A proline in a loop, just past the end of a helix, is the landmark of this site on an ArsR family transcriptional regulator from Alphaproteobacteria. The binder is a helical miniprotein of 81 residues.

The target sequence is: MRQAVTQEELEEAAGMFAALADPARLKILLRLGPGEMSVSDLTDALGEKLTTVSARLKVLYGARLVGRMRRGKQVFYHLADDHVMALVASAVDHACEDH

The starting binder is: SRRRRRLRRAFLSFLRRMKKYARIIRENENEDAEKARKAGKEMFDLGEEALNNPEIDVDEAFRRLREAFEKLEEYVRKIKQ

Modelled complex:
Amino acid sequence: MRQAVTQEELEEAAGMFAALADPARLKILLRLGPGEMSVSDLTDALGEKLTTVSARLKVLYGARLVGRMRRGKQVFYHLADDHVMALVASAVDHACEDH
Amino acid sequence: SRRRRRLRRAFLSFLRRMKKYARIIRENENEDAEKARKAGKEMFDLGEEALNNPEIDVDEAFRRLREAFEKLEEYVRKIKQ
Repeated sequence: MRQAVTQEELEEAAGMFAALADPARLKILLRLGPGEMSVSDLTDALGEKLTTVSARLKVLYGARLVGRMRRGKQVFYHLADDHVMALVASAVDHACEDH
Repeated sequence: SRRRRRLRRAFLSFLRRMKKYARIIRENENEDAEKARKAGKEMFDLGEEALNNPEIDVDEAFRRLREAFEKLEEYVRKIKQ
């Protein structure tokens, strides 16, 4: 292919940004920066209900922004790849810049 | 307010730098990886607490955040040894 980015790739990228367009989901992604967390760890850290955090994780997982893995009897979530924190941190940094 | 903005940038910079370390920590199950996970959580809590405190001593918060990140890096290096 000679195009830099396909239409399908643009649509997937747009879906990713749609999932990022929520302060609560951004907060989860920031919290996952230092490493993986279980749903219960996230609810404790965020001070929110398990069902609420689970619903947000479902959206992030469907958008491929987080992955998950089993450790013993618990499921842990982590950022999907190295680029996710860069995206989130850049957006927050830009929003906080004095222009 | 400009000093608080600098503290926020430092915190976000440390989170960006975590990307490589977080993978290493996730892929290992030894004692040093567990220490690194705890250090990362403590670093995040420190930064979040400092940024949510309007009375914070920004210079002291910078020092504490840097020290927490350096300790995390020390544990990560030991994972590879």

All structures and effects on binding described here come from a prediction model, and none from a laboratory experiment.

At the start, binder helix 1 runs past target C96, V92, A89 and M85 to the strand residues M69, R71 and H78. Helix 2 meets target L30 and R31, and both helices touch the proline, P34. Each mutant is made from the template, the best design so far.

R37L, in binder helix 2, is predicted to be neutral. The arginine only grazes target E36, whereas leucine rests against G35, and binder K41 gains a hydrogen bond to the E36 backbone. Binder R9 loses its salt bridge to target E97, which may offset the gain. The template is unchanged.

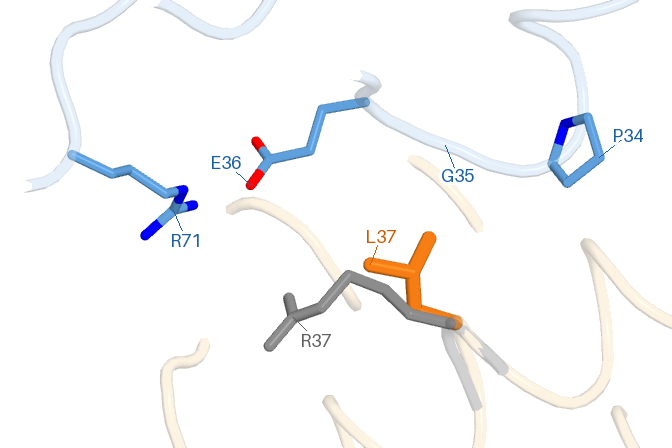
R37L near target G35 and E36, with the old side chain in gray, the new one in orange and target residues in blue. Throughout, dashed lines are the polar contacts of just the one model drawn; the discussion ignores those that don't recur across predictions.

R26F, in helix 1, makes the design far less likely to bind, by the model. The arginine lies against target E36, M69 and H78 and makes a backbone hydrogen bond with R71. The mutant cannot be placed reliably, so we can only infer that a rigid ring suits this partly polar patch poorly.

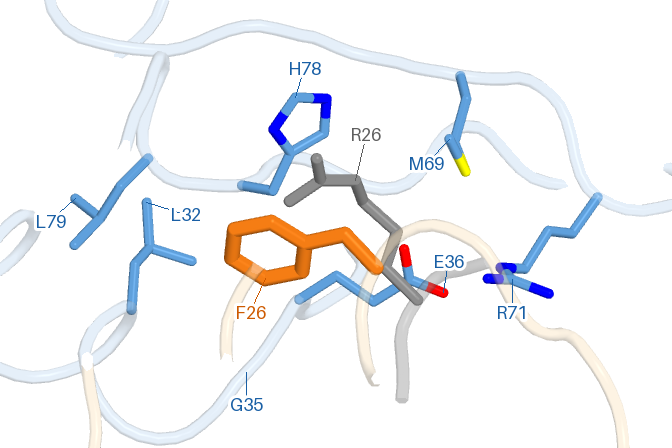
R26F with target E36, M69, R71 and H78.

For K19N, also in helix 1, the predicted effect is strongly positive. Lysine leans on target D82; the shorter asparagine hydrogen-bonds to the backbone of target G33 and fits against G33 and M85. Binder K20 now pairs with D82, while binder R16 trades a hydrogen bond to target S90 for contact with M85 and A86. A compact amide probably lets the helix seat more snugly. This mutant becomes the template.

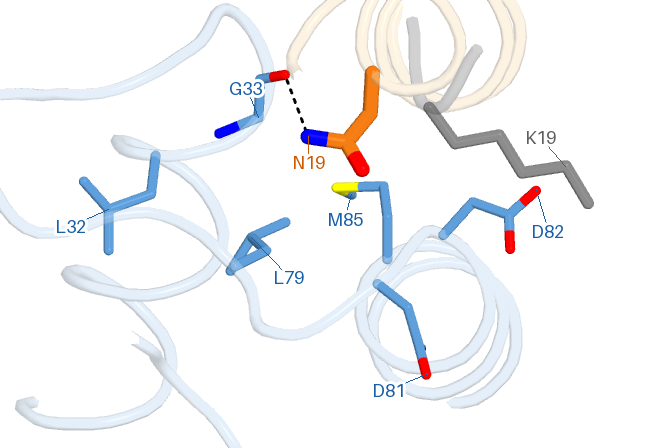
K19N with target G33, D82 and M85.

Y75H, in helix 3, is neutral in the prediction and is set aside. Neither ring makes lasting contact with the target.

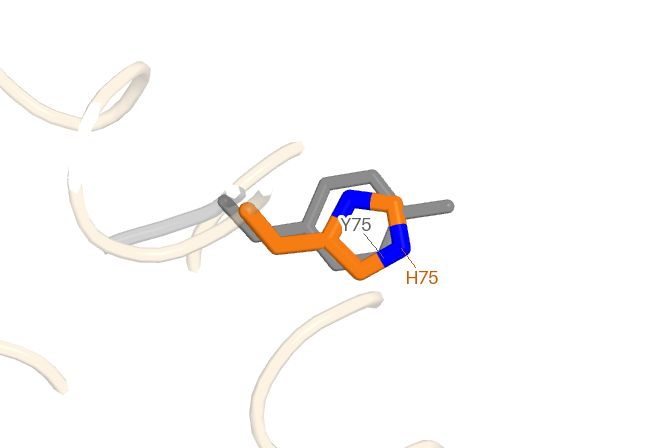
Y75H, with no target residue near enough to draw.

With K41I, in helix 2, the design is about as likely to bind, by the model. Lysine only brushes target P34 and D41, and isoleucine only brushes P34, so little is exchanged. Binder R37 no longer sits near the like charge of target R71, without evident benefit. Lysine stays.

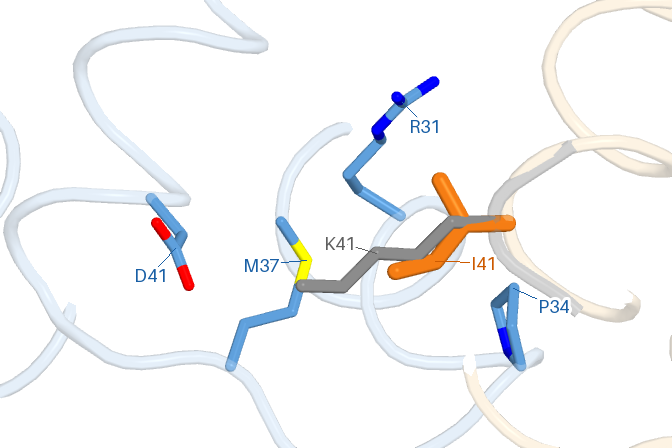
K41I beside target P34 and D41.

Combining R16F in helix 1 with F44Y in helix 2 is predicted to be neutral. F16 keeps the arginine's contacts with target M85 and A86 but not A89, and Y44 covers target L30, R31 and P34 as phenylalanine does. The template's salt bridge from binder E48 to target R31 disappears. The pair is not kept.

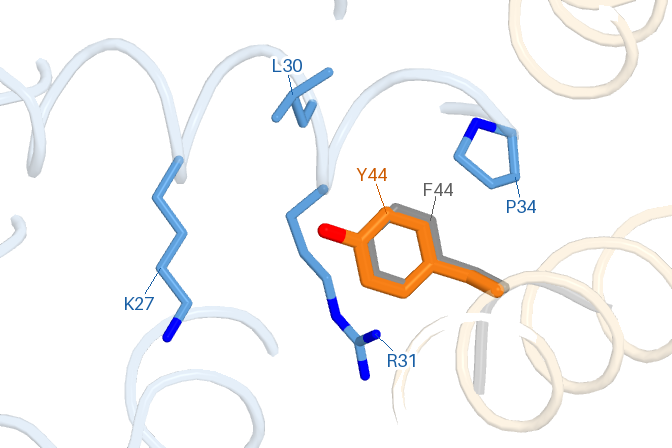
F44Y against target L30, R31 and P34.

K41Y has no appreciable predicted effect. Unlike the loosely engaged lysine, tyrosine settles on target P34 and M37 and hydrogen-bonds to the E36 backbone. The contacts do not explain why this brings no gain, and the template stands.

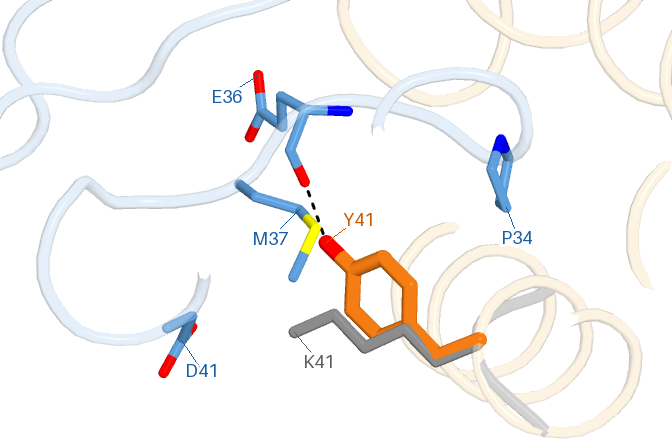
K41Y with target P34, E36 and M37.

R26K is predicted to be deleterious. Lysine still meets target E36 and M69, but loses H78 and the hydrogen bond with R71, and puts its charge near that arginine. Binder N19 also loses contact with target M85. Positive charge alone seems insufficient; the reach and flat guanidinium group of R26 may matter, and it is retained.

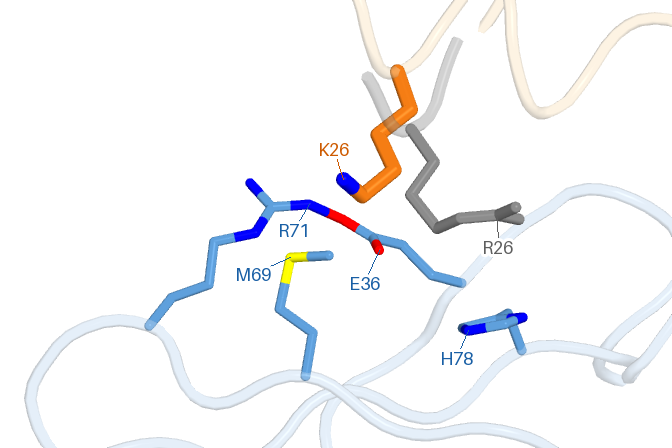
R26K among target E36, M69, R71 and H78.

The predicted effect of L12M, in helix 1, together with F44L is strongly negative. Methionine touches the same target residues as L12, namely A89, V92 and D93, while L44 keeps R31 and P34 but loses L30. Helix 1 gains some contacts and sheds others, including binder L15 with target P34 and binder R9 with target D93. Losing the aromatic ring is a plausible cause, but neither mutation is tested alone. Both are dropped.

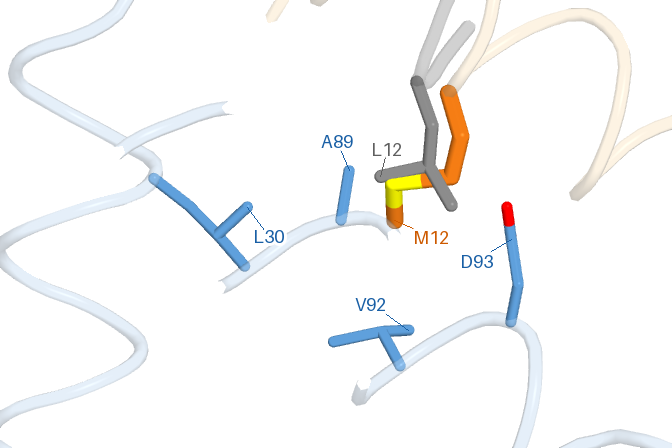
L12M with target A89, V92 and D93.

Pairing R16V with F44Y makes the design more likely to bind, by the model. Valine keeps only target M85 among the arginine's neighbours, Y44 preserves the ring contacts with target L30, R31 and P34, and binder E48 again loses R31. This mutant differs from the earlier R16F pair only at position 16, so valine appears preferable to phenylalanine, perhaps because a small group fits better against the target helix. Whether tyrosine contributes is unresolved. Both mutations enter the template.

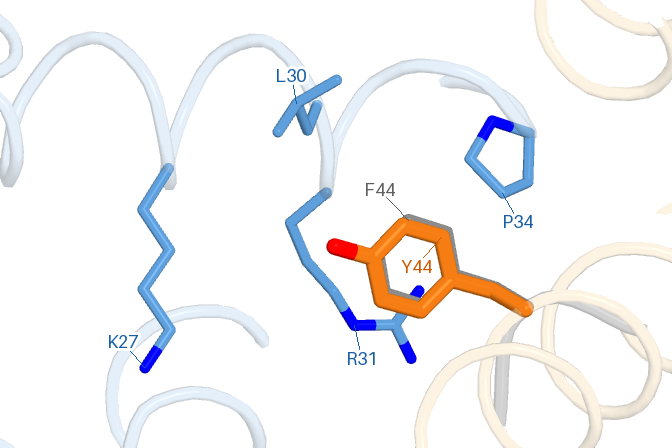
F44Y near target K27, L30, R31 and P34.

Y44R with E48Q, both in helix 2, is predicted to be strongly deleterious. R44 hydrogen-bonds to the backbone of target R31 and G35 and touches P34 and M37, but gives up the ring's packing against L30 and R31. Position 48 remains marginal, skimming target R31 and A45 instead of K27, and binder D45 loses its salt bridge to R31. The new hydrogen bonds apparently cannot repay these losses, though the blame cannot be divided. Neither mutation is kept.

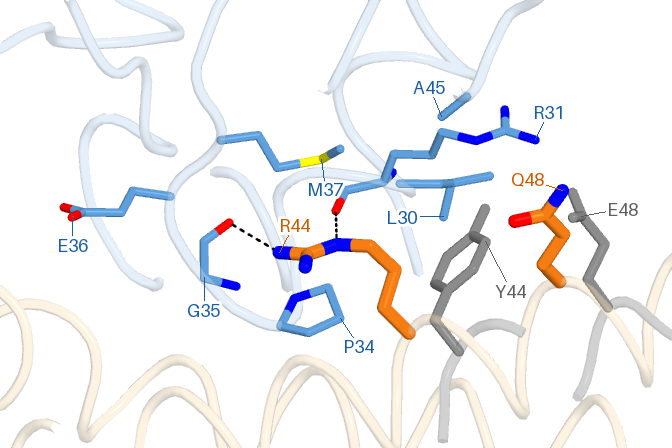
Y44R and E48Q with target L30, R31, P34, G35 and A45.

R37L, made on the present template, is predicted to be beneficial and is carried forward. As before, leucine exchanges a glancing contact with target E36 for a seat on G35, and binder K41 bonds to the E36 backbone. Binder L15 loses target M85 and binder R26 loses E36, but this time no R9 salt bridge is lost and binder E48 regains target R31. That may explain why the same mutation fares differently in this background.

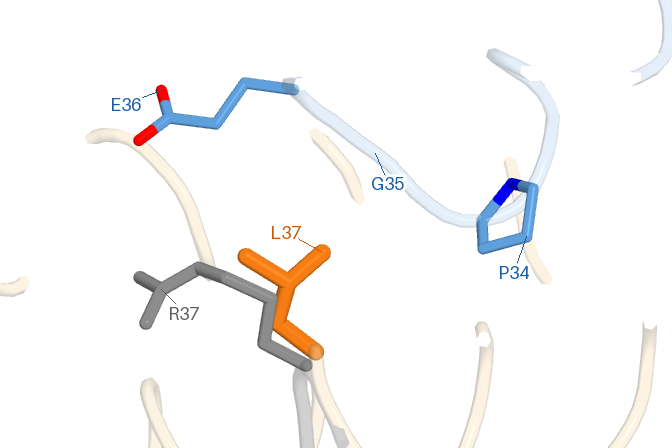
R37L beside target P34, G35 and E36.

M18L, in helix 1, plus K41H leaves the modelled likelihood of binding about the same. Leucine keeps methionine's contact with target P34 but loses G33. Histidine retains the bond to the target E36 backbone, adds one to R31, and lies against P34 and M37, while the binder E48 salt bridge breaks. Gains and losses may cancel, and the template remains.

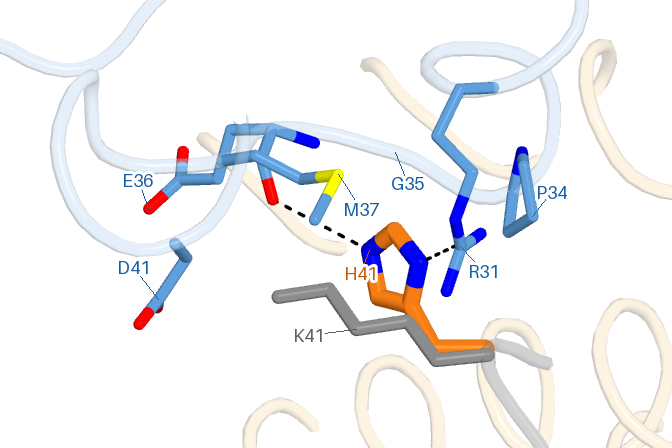
K41H with target R31, P34, E36 and M37.

For R26H the predicted effect is negative. Histidine engages target G35 and E36 instead of M69, R71 and H78, and binder E29 loses its salt bridge to R71. It is probably too short to span the strands as arginine does, and it is not adopted.

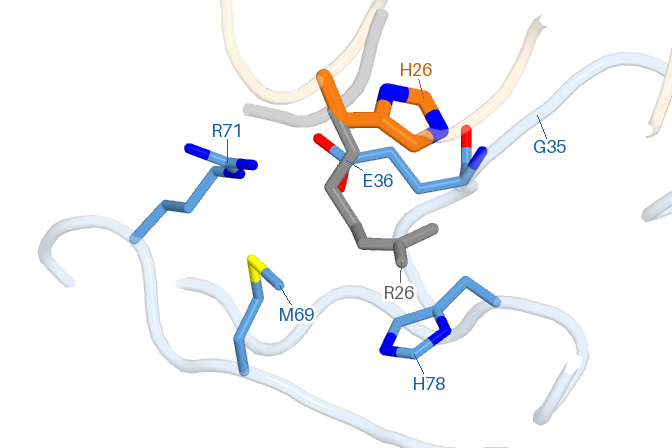
R26H with target G35, E36, M69, R71 and H78.

Y75H on this template is again predicted to be neutral and is left out. The position still has no stable partner on the target, and renewed contact between binder L15 and target M85 makes no evident difference.

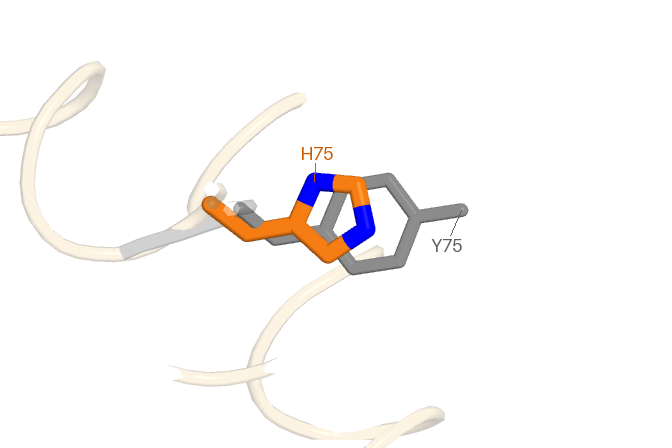
Y75H, with no target residue within drawing range.

The E55K mutant is no more or less likely to bind, by the model. This binder loop position holds no consistent target contact with either charge, so the glutamate stays.

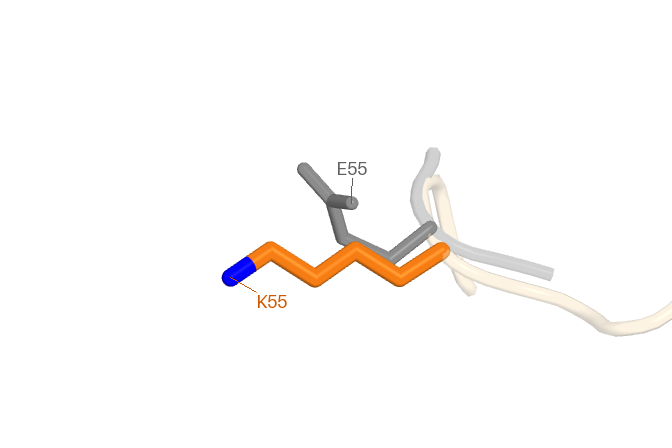
E55K, with no target residue close enough to show.

E29P, in the loop after helix 1, is predicted to be neutral and is not retained. Proline gives up the salt bridge to target R71 and scarcely reaches it. Either the bridge is dispensable, or new contacts from binder R9 to target E97 and binder L15 to target M85 compensate.

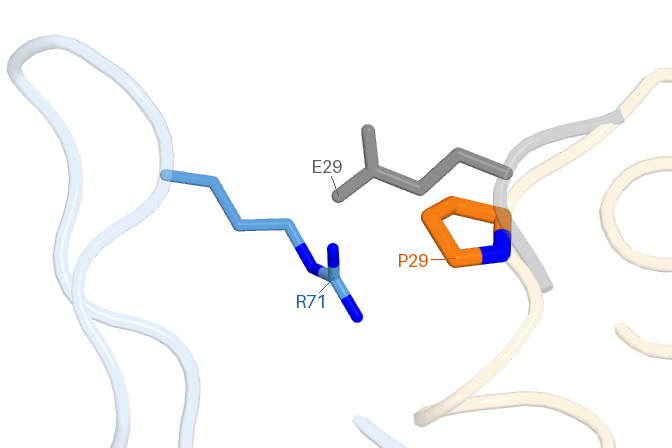
E29P next to target R71.

The best design carries R16V, K19N, R37L and F44Y. By the model it is far more likely to bind than the start, and its interface is predicted with confidence.

Its sequence is: SRRRRRLRRAFLSFLVRMNKYARIIRENENEDAEKALKAGKEMYDLGEEALNNPEIDVDEAFRRLREAFEKLEEYVRKIKQ

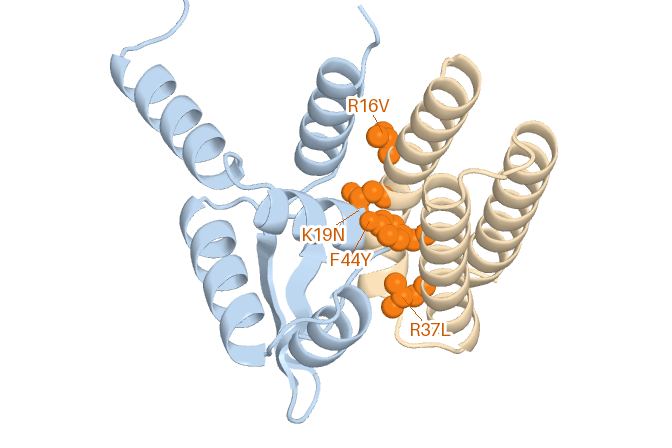
The final complex, with the target in pale blue, the binder in pale orange and the side chains from R16V, K19N, R37L and F44Y as orange spheres.

The predictions favor a binder that surrounds target P34 with nonpolar side chains, here L15, M18 and an aromatic ring at 44 that also reaches target L30. The clearest single gain is asparagine at binder position 19, bonded to the target G33 backbone. Position 26 prefers arginine, stretched across target M69, R71 and H78. Valine at 16, alongside Y44, suits target M85, and leucine at 37 helps at target G35 once the other mutations are present. Binder L12 covers target A89 and V92, and salt bridges to target R31, D82, D93 and D98 complete the interface, though their individual worth is untested.

The changes tried at binder positions 29, 41, 55 and 75 make little predicted difference. The model argues against phenylalanine, lysine or histidine at 26 and, on the evidence of double mutants only, against giving up the aromatic ring at 44.